# Substitutions in a nanobody against a WXG100 family protein

The target was a WXG100 family type VII secretion target from Microthrixaceae: MAFMGMNPAQMRTFETSLDAEAKRVRAVISDLDGRVAKVDWRGPDANKFKSSTWPSARSQLQKLVSGYEQLREMAKTQRVQQERTSAG

The starting nanobody, numbered sequentially along the chain rather than by an antibody scheme: QVQLVESGGGLVQAGGSLRLSCAASGSISSAIMMGWYRQAPGKQRELVAAILVTGKPFYADSVKGRFTISRDNAKNTVYLQMNSLKPGDTAVYYCNLVRMVRGRPEEYWGQGTQVTVSS

Co-folded model of the target and the binder:
């Protein structure tokens, strides 16, 4: 992952943006879980959505959260390394 | 697997504008992030702008207010609108795409497009 060319302050801002986006996606997952659980919708289309369509989409959203969390950690690691090199 | 092709570079006078395009060989909807980097002769490659799959953009301080990143999922393309160009923006600009493969972020790069800003 190439974060070269950012100073530590820019890296901190990027880390914060990734963390905020991960939190926003988690909130969407939680909200939609609640809505799906409450809906009075019946029939074959409803059954497919609840048993397959939403769980599949939910899994994809969870992977996105994991990706942003990992990118944030990679950025943090590189920033800490740069700060140590500059301080020495 | 994913091929990225940049276009739209060229020679422009200071104060002018260019729009870079990056066409992907497949859907960009699965990308967790796409971005533009640049490399001037004798310098290291640096991030210029990134856009998350959610649409949230991020910019290097040196280009904020002048450059705008955007994406068009239907065309599998990401754009960089560059306004108020300066000689210091002269570089080869590279498109980058990140997606999750087996639980890890993987990067894909284009071959670059030259931007030259004359004073």

All structures here were computed rather than measured, so every effect on binding is a prediction.

1. E107D, in the binder's CDR3, left predicted affinity essentially unchanged. Glu107 had rested against the target's Met1 and hydrogen-bonded to its backbone, whereas the shorter aspartate only grazed it. A framework contact between Glu46 and target Gly5 also disappeared. Neither interaction seemed to contribute much, and the starting nanobody remained the working design.

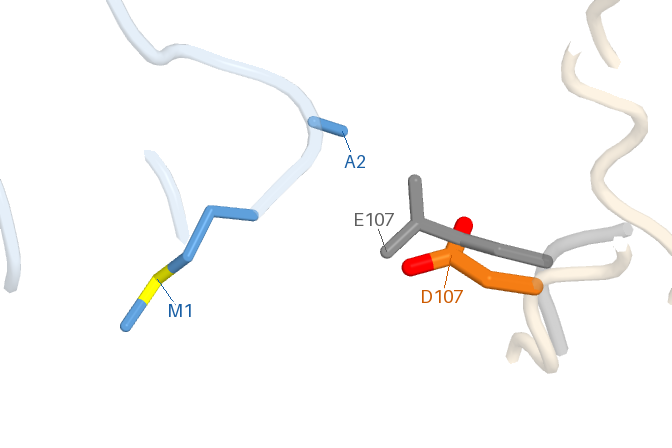
E107D near target Met1 and Ala2, with the old side chain gray, the new one orange and target residues blue. Each close-up shows one of several predicted models, with close polar atoms joined by dashes; some don't hold up in repeat predictions, and the text doesn't count them.

2. With L52I/K56R in CDR2, computed binding went down sharply. Leu52 had nestled among the target's Leu18, Glu21 and Tyr68, with Lys56 lying against Glu21. The variant could not be placed reliably, so its contacts were unknown. Isoleucine branches closer to the backbone and arginine has a broader tip, so either might have fitted poorly. The pair was discarded.

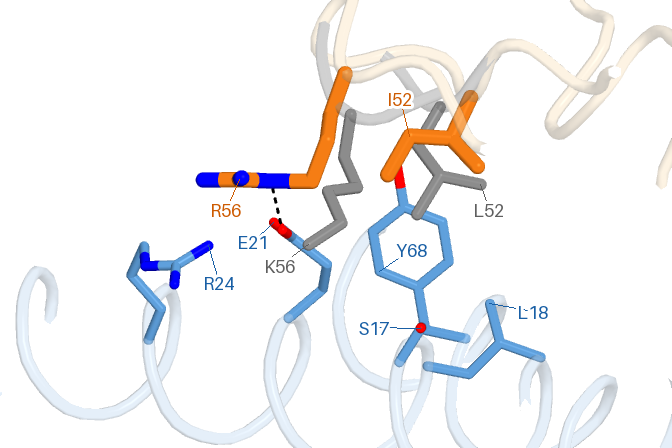
L52I/K56R with target Ser17, Leu18, Glu21, Arg24 and Tyr68.

3. Predicted affinity fell with T54V in CDR2. Thr54 had hydrogen-bonded to the target's Glu21. Valine, similar in shape but without a hydroxyl, instead touched target Val25 and made a backbone hydrogen bond to Tyr68. Framework contacts also shifted, with Tyr37 moving from target Ala2 to Met4. The new contacts apparently did not make up for losing the polar link to Glu21, and threonine stayed.

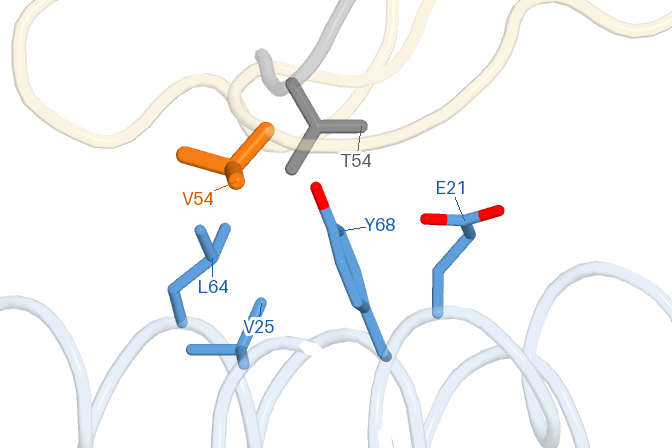
T54V among target Glu21, Val25, Leu64 and Tyr68.

4. V53I/R99E raised predicted affinity and became the working design. In CDR2, Ile53 preserved valine's contact with target Leu64 and its backbone hydrogen bond to Tyr68, and now also leaned against Tyr68. Position 99 in CDR3 had no persistent target contact with either charge. Fuller hydrophobic packing was a plausible explanation, but an indirect effect of the charge reversal could not be excluded.

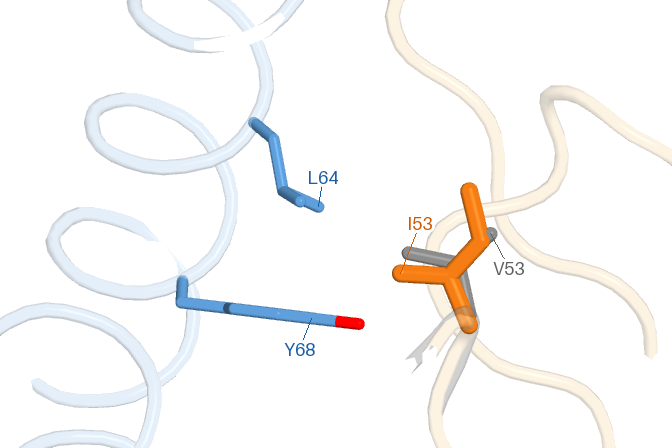
V53I beside target Leu64 and Tyr68.

5. Computed binding went down with I53F/F58L, both in CDR2. Phe53 still met the target's Leu64 but no longer packed against Tyr68. Phe58 had covered target Met6, Thr13 and Phe14, while the smaller leucine reached Phe14 and Ser17. Reduced coverage at either site could have been responsible, and neither substitution was kept.

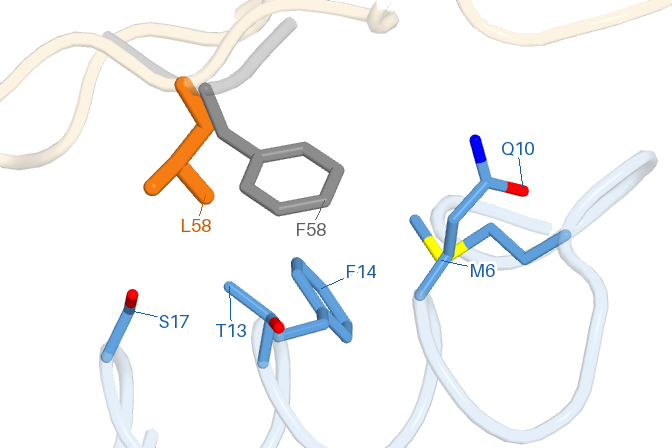
F58L with target Met6, Gln10, Thr13, Phe14 and Ser17.

6. E107Q made no appreciable difference to computed binding. The neutral glutamine stayed against target Met1 but gave up glutamate's contact and backbone hydrogen bond with Ala2. The binder's Tyr37 also let go of Ala2, and Ile53 lost its packing against Tyr68. As in trial 1, a precise grip on the target's N-terminus seemed dispensable. The working design retained Glu107.

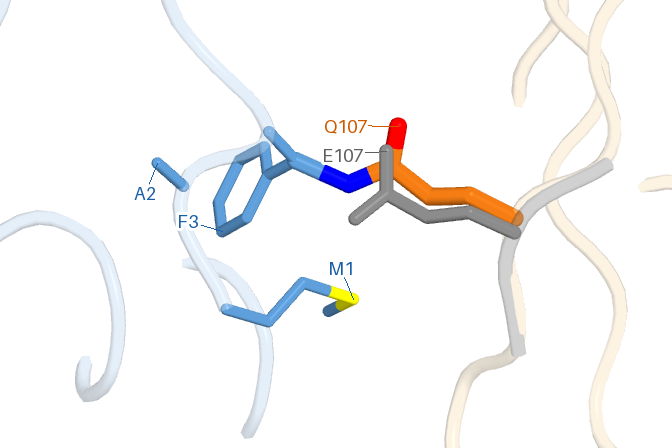
E107Q near target Met1, Ala2 and Phe3.

7. T54Y/M100R caused a large fall in predicted affinity and was set aside. Thr54 had bonded to the target's Glu21, and Met100 in CDR3 had lain over Gly67, where the absence of a side chain lets a partner approach the helix closely. No dependable model of the complex emerged. A bulky ring at 54 or a charge at 100 could each have disrupted the fit.

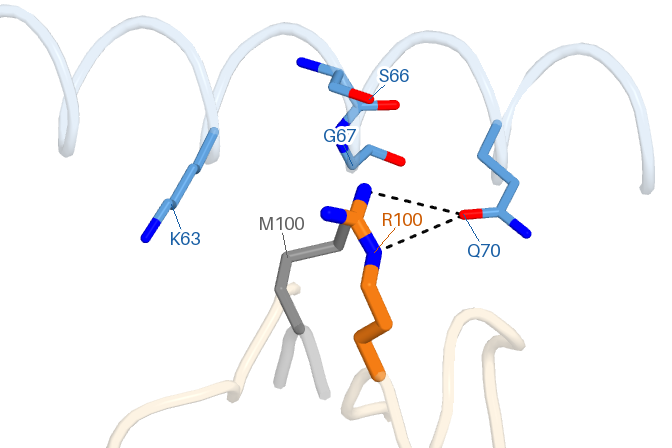
M100R with target Lys63, Ser66, Gly67 and Gln70.

8. Computed binding dropped steeply with I32F/M33E in CDR1. Ile32 had sat among the target's Leu64, Gly67, Tyr68 and Leu71, with a backbone hydrogen bond to Tyr68, while Met33 touched Phe14. The variant's position on the target was uncertain. Phenylalanine may have crowded the site, or glutamate may have been costly to bury beside an aromatic ring. Both original residues stayed.

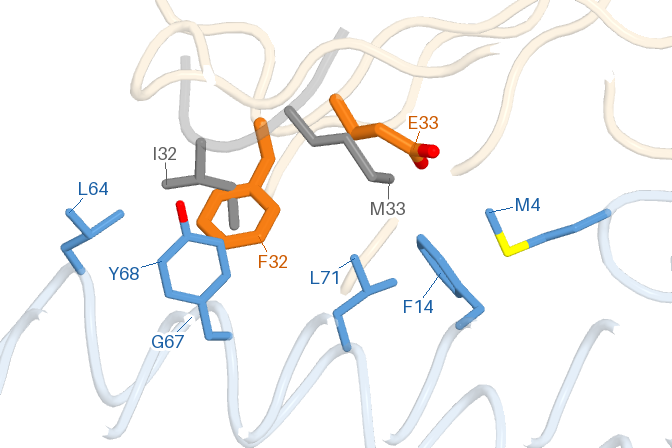
I32F/M33E among target Met4, Phe14, Leu64, Gly67, Tyr68 and Leu71.

9. F58R on its own sent predicted affinity far down. Arginine touched the target's Phe14 and Ser17 and hydrogen-bonded to the serine, but abandoned Met6 and Thr13. A flexible, charged side chain was probably a poor replacement for a flat ring on this largely nonpolar patch, even with a new hydrogen bond. Phe58 was retained.

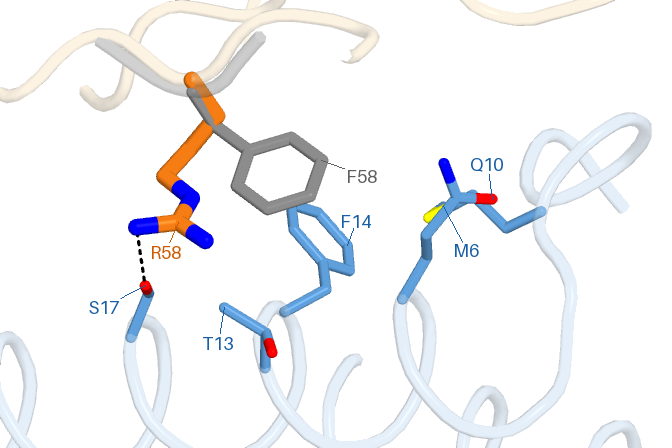
F58R with target Met6, Gln10, Thr13, Phe14 and Ser17.

10. V98G in CDR3 lowered computed binding and was not adopted. In the working design, Val98 rested against target Leu71, which glycine could not reach. Ile53 also lost its packing against Tyr68, although framework Arg45 gained a backbone hydrogen bond with target Gly5. Valine probably helped by covering Leu71, and perhaps by steadying the base of the loop.

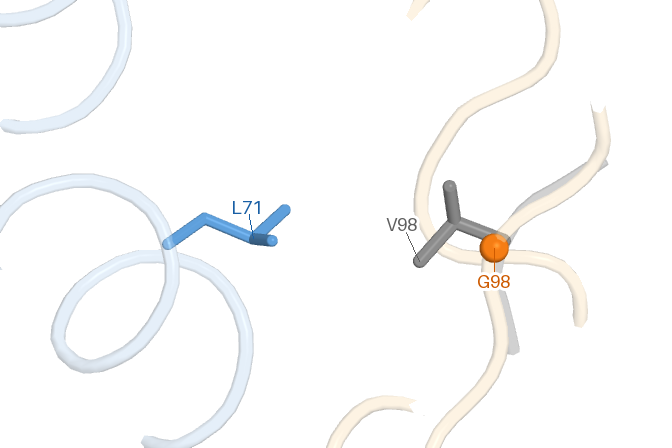
V98G beside target Leu71.

11. Predicted affinity fell heavily with I32P/T54D, and the pair was dropped. The model gave no trustworthy arrangement in place of Ile32's hydrophobic contacts and Thr54's hydrogen bond. Proline constrains the backbone, and aspartate would put a negative charge near the target's negative Glu21. Both were plausible liabilities that this trial could not separate.

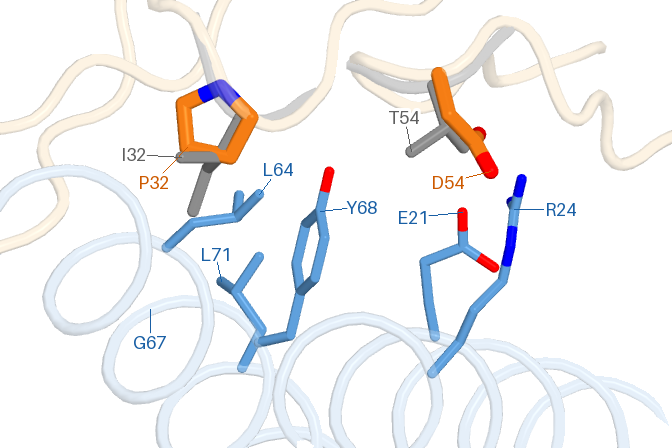
I32P/T54D laid onto the earlier design's pose, with target Glu21, Arg24, Leu64, Gly67, Tyr68 and Leu71.

12. With P105R in CDR3, computed binding went down. Pro105 had lain against the target's Gln70 and Leu71, whereas arginine left Gln70 and reached Met74 while keeping Leu71. Elsewhere, the binder's Met33 and Gln44 gained contacts with target Leu71 and Met4, respectively, and Glu107 lost its packing against Met1. The compact, rigid proline probably suited this nonpolar surface better, and it was kept.

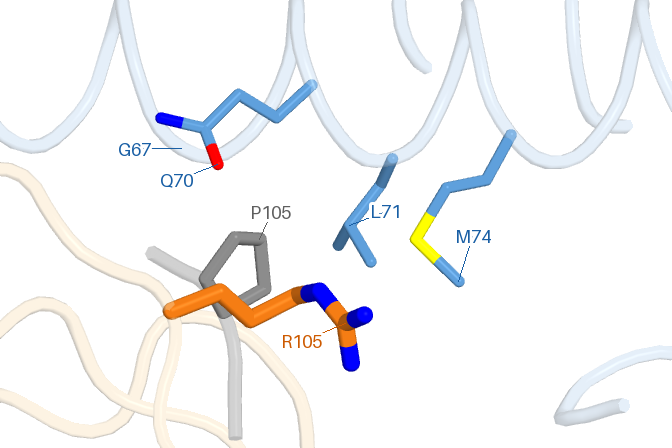
P105R with target Gly67, Gln70, Leu71 and Met74.

13. G103P, also in CDR3, brought a large drop in predicted affinity. The backbone of Gly103 had hydrogen-bonded to the target's Gln70, but proline only skimmed that residue. Proline lacks an amide hydrogen and cannot adopt many conformations open to glycine, so it may have distorted the turn that presented this bond. Glycine remained.

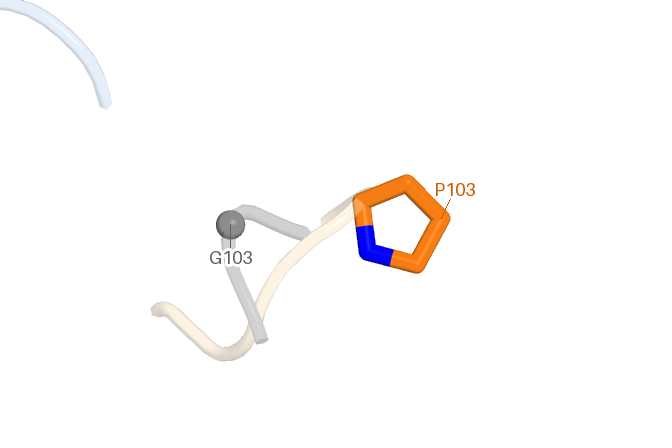
G103P, with the old binder laid onto the new pose and no target residue close enough to draw.

14. I32P alone drove computed binding sharply down and was rejected. Proline kept the contacts with target Leu64 and Tyr68, including the backbone hydrogen bond, but lost Gly67 and Leu71. Isoleucine's reach across this hydrophobic surface therefore appeared important. This substitution could have accounted for the large fall in trial 11, leaving the effect of T54D unknown.

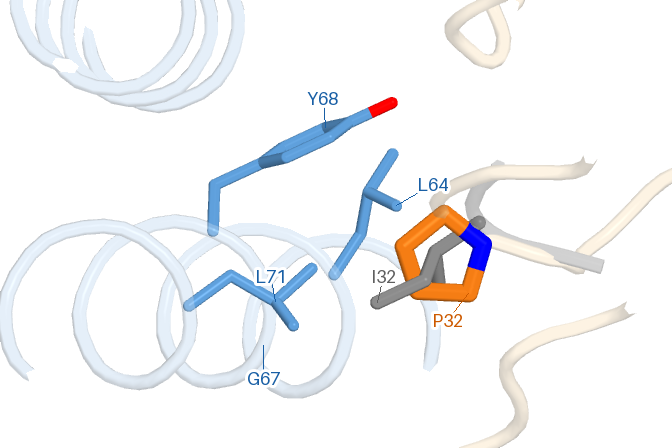
I32P among target Leu64, Gly67, Tyr68 and Leu71.

15. F58R/R104Q lowered predicted affinity greatly. Arg58 touched and hydrogen-bonded to target Ser17, leaving the Met6, Thr13 and Phe14 patch that phenylalanine had covered. Position 104 in CDR3 only brushed the target's Gln70 with either side chain. Given trial 9, losing the ring was the likelier cause, and the working design was unchanged.

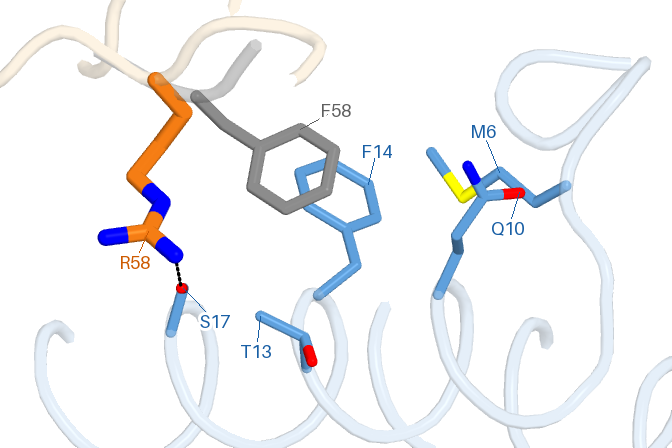
F58R beside target Met6, Gln10, Thr13, Phe14 and Ser17.

16. Computed binding went up with A31I in CDR1, and this variant became the working design. Ala31 had made no lasting target contact, and isoleucine only grazed the target's Leu64, so the contacts did not really explain the gain. Added nonpolar bulk might have supported the loop next to Ile32. Ile53 lost its packing against Tyr68, suggesting that this contact was not essential.

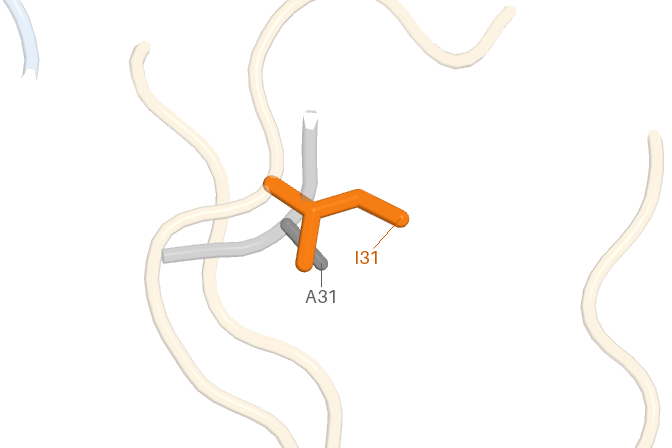
A31I, with no target residue close enough to draw.

17. Predicted affinity fell a long way with S30N/T54S, which was not carried forward. Asn30 in CDR1 lightly touched target Gln60 and Lys63, where serine had skimmed Lys63. Ser54 preserved the hydrogen bond to Glu21. However, the binder's Ile32 and Ile53 lost their backbone hydrogen bonds to target Tyr68, and Ile32 also lost its packing there. Either the larger asparagine or the removal of threonine's methyl group may have unsettled the loops around Tyr68.

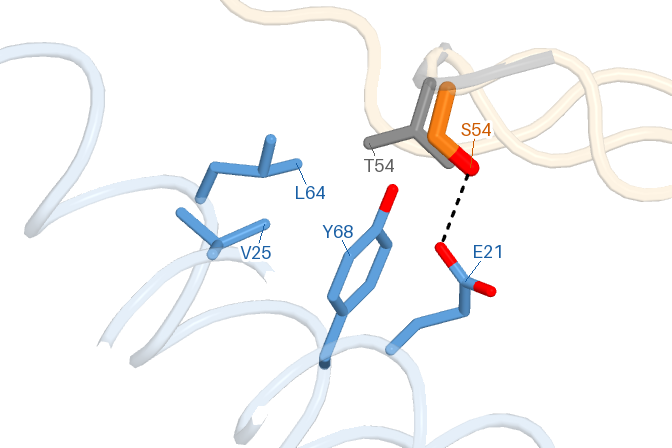
T54S with target Glu21, Val25, Leu64 and Tyr68.

18. I31L/P105R reduced computed binding and was discarded. Leu31 made the same marginal contact with target Leu64 as isoleucine had. Arg105 again traded the target's Gln70 for Met74 while staying on Leu71. The resemblance to trial 12 pointed toward the loss of proline, although the leucine was not tested separately.

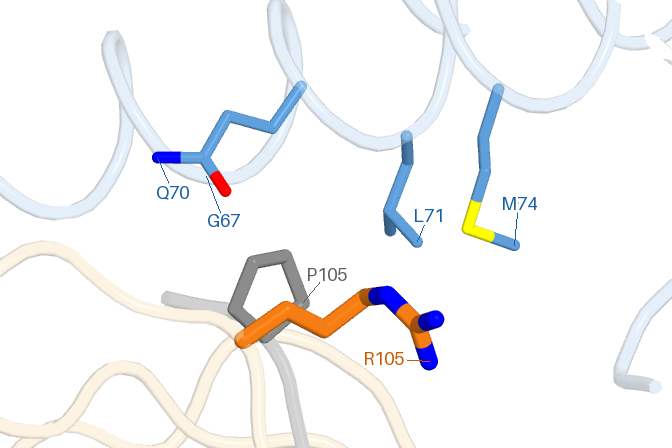
P105R beside target Gly67, Gln70, Leu71 and Met74.

19. With L52I/R104N, predicted affinity fell steeply, and the working design stood. Leu52 had fitted among the target's Leu18, Glu21 and Tyr68, whereas Arg104 had been peripheral, just reaching Gln70. As in trial 2, the complex could not be modeled with confidence. The shared L52I suggested that leucine's shape mattered, though neither trial isolated it.

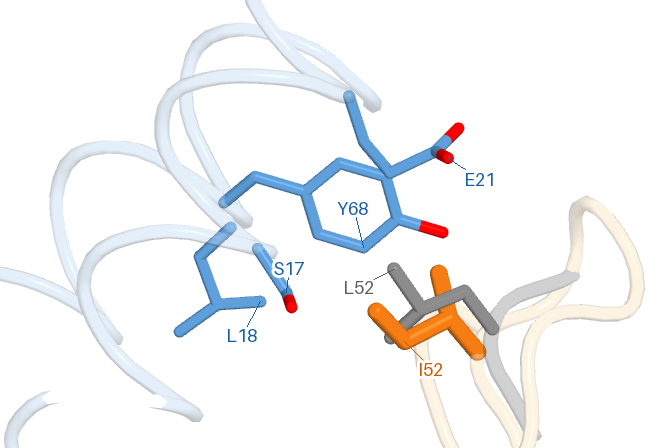
L52I with target Ser17, Leu18, Glu21 and Tyr68.

The best design overall was the working design from trial 16, carrying A31I/V53I/R99E. Its predicted affinity was far above that of the starting nanobody, and its modeled interface was moderately confident.

Its sequence was: QVQLVESGGGLVQAGGSLRLSCAASGSISSIIMMGWYRQAPGKQRELVAAILITGKPFYADSVKGRFTISRDNAKNTVYLQMNSLKPGDTAVYYCNLVEMVRGRPEEYWGQGTQVTVSS

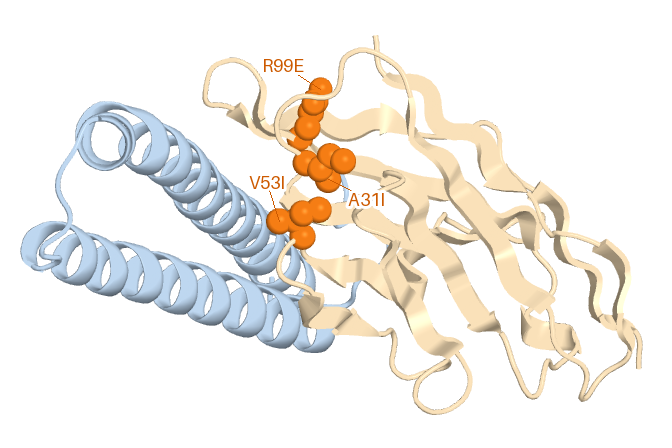
The whole final complex, with the target pale blue, the binder pale orange and side chains that differ from the start as orange spheres.

Against this target, the predictions favored close nonpolar coverage of the helical surfaces. The target's Leu64, Gly67, Tyr68 and Leu71 were best served by aliphatic binder residues, especially Ile32, supported by Ile53, Val98 and the compact Pro105. Around target Thr13 and Phe14, the models preferred the aromatic Phe58. Leu52 beside target Leu18 and the nonpolar Met33 and Met100 also appeared worth preserving, though they were changed only in pairs. Ile31 helped from the edge of the interface, while the role of Glu99 remained unresolved.

The favored polar features were threonine at binder position 54 facing target Glu21, backbone hydrogen bonds from Ile32 and Ile53 to target Tyr68, and a flexible Gly103 bonded to target Gln70. Position 107, near the target's N-terminus, tolerated both a shorter and a neutral side chain. The predictions argued against arginine at 58 or 105, proline at 32 or 103, valine at 54 and removing the side chain at 98.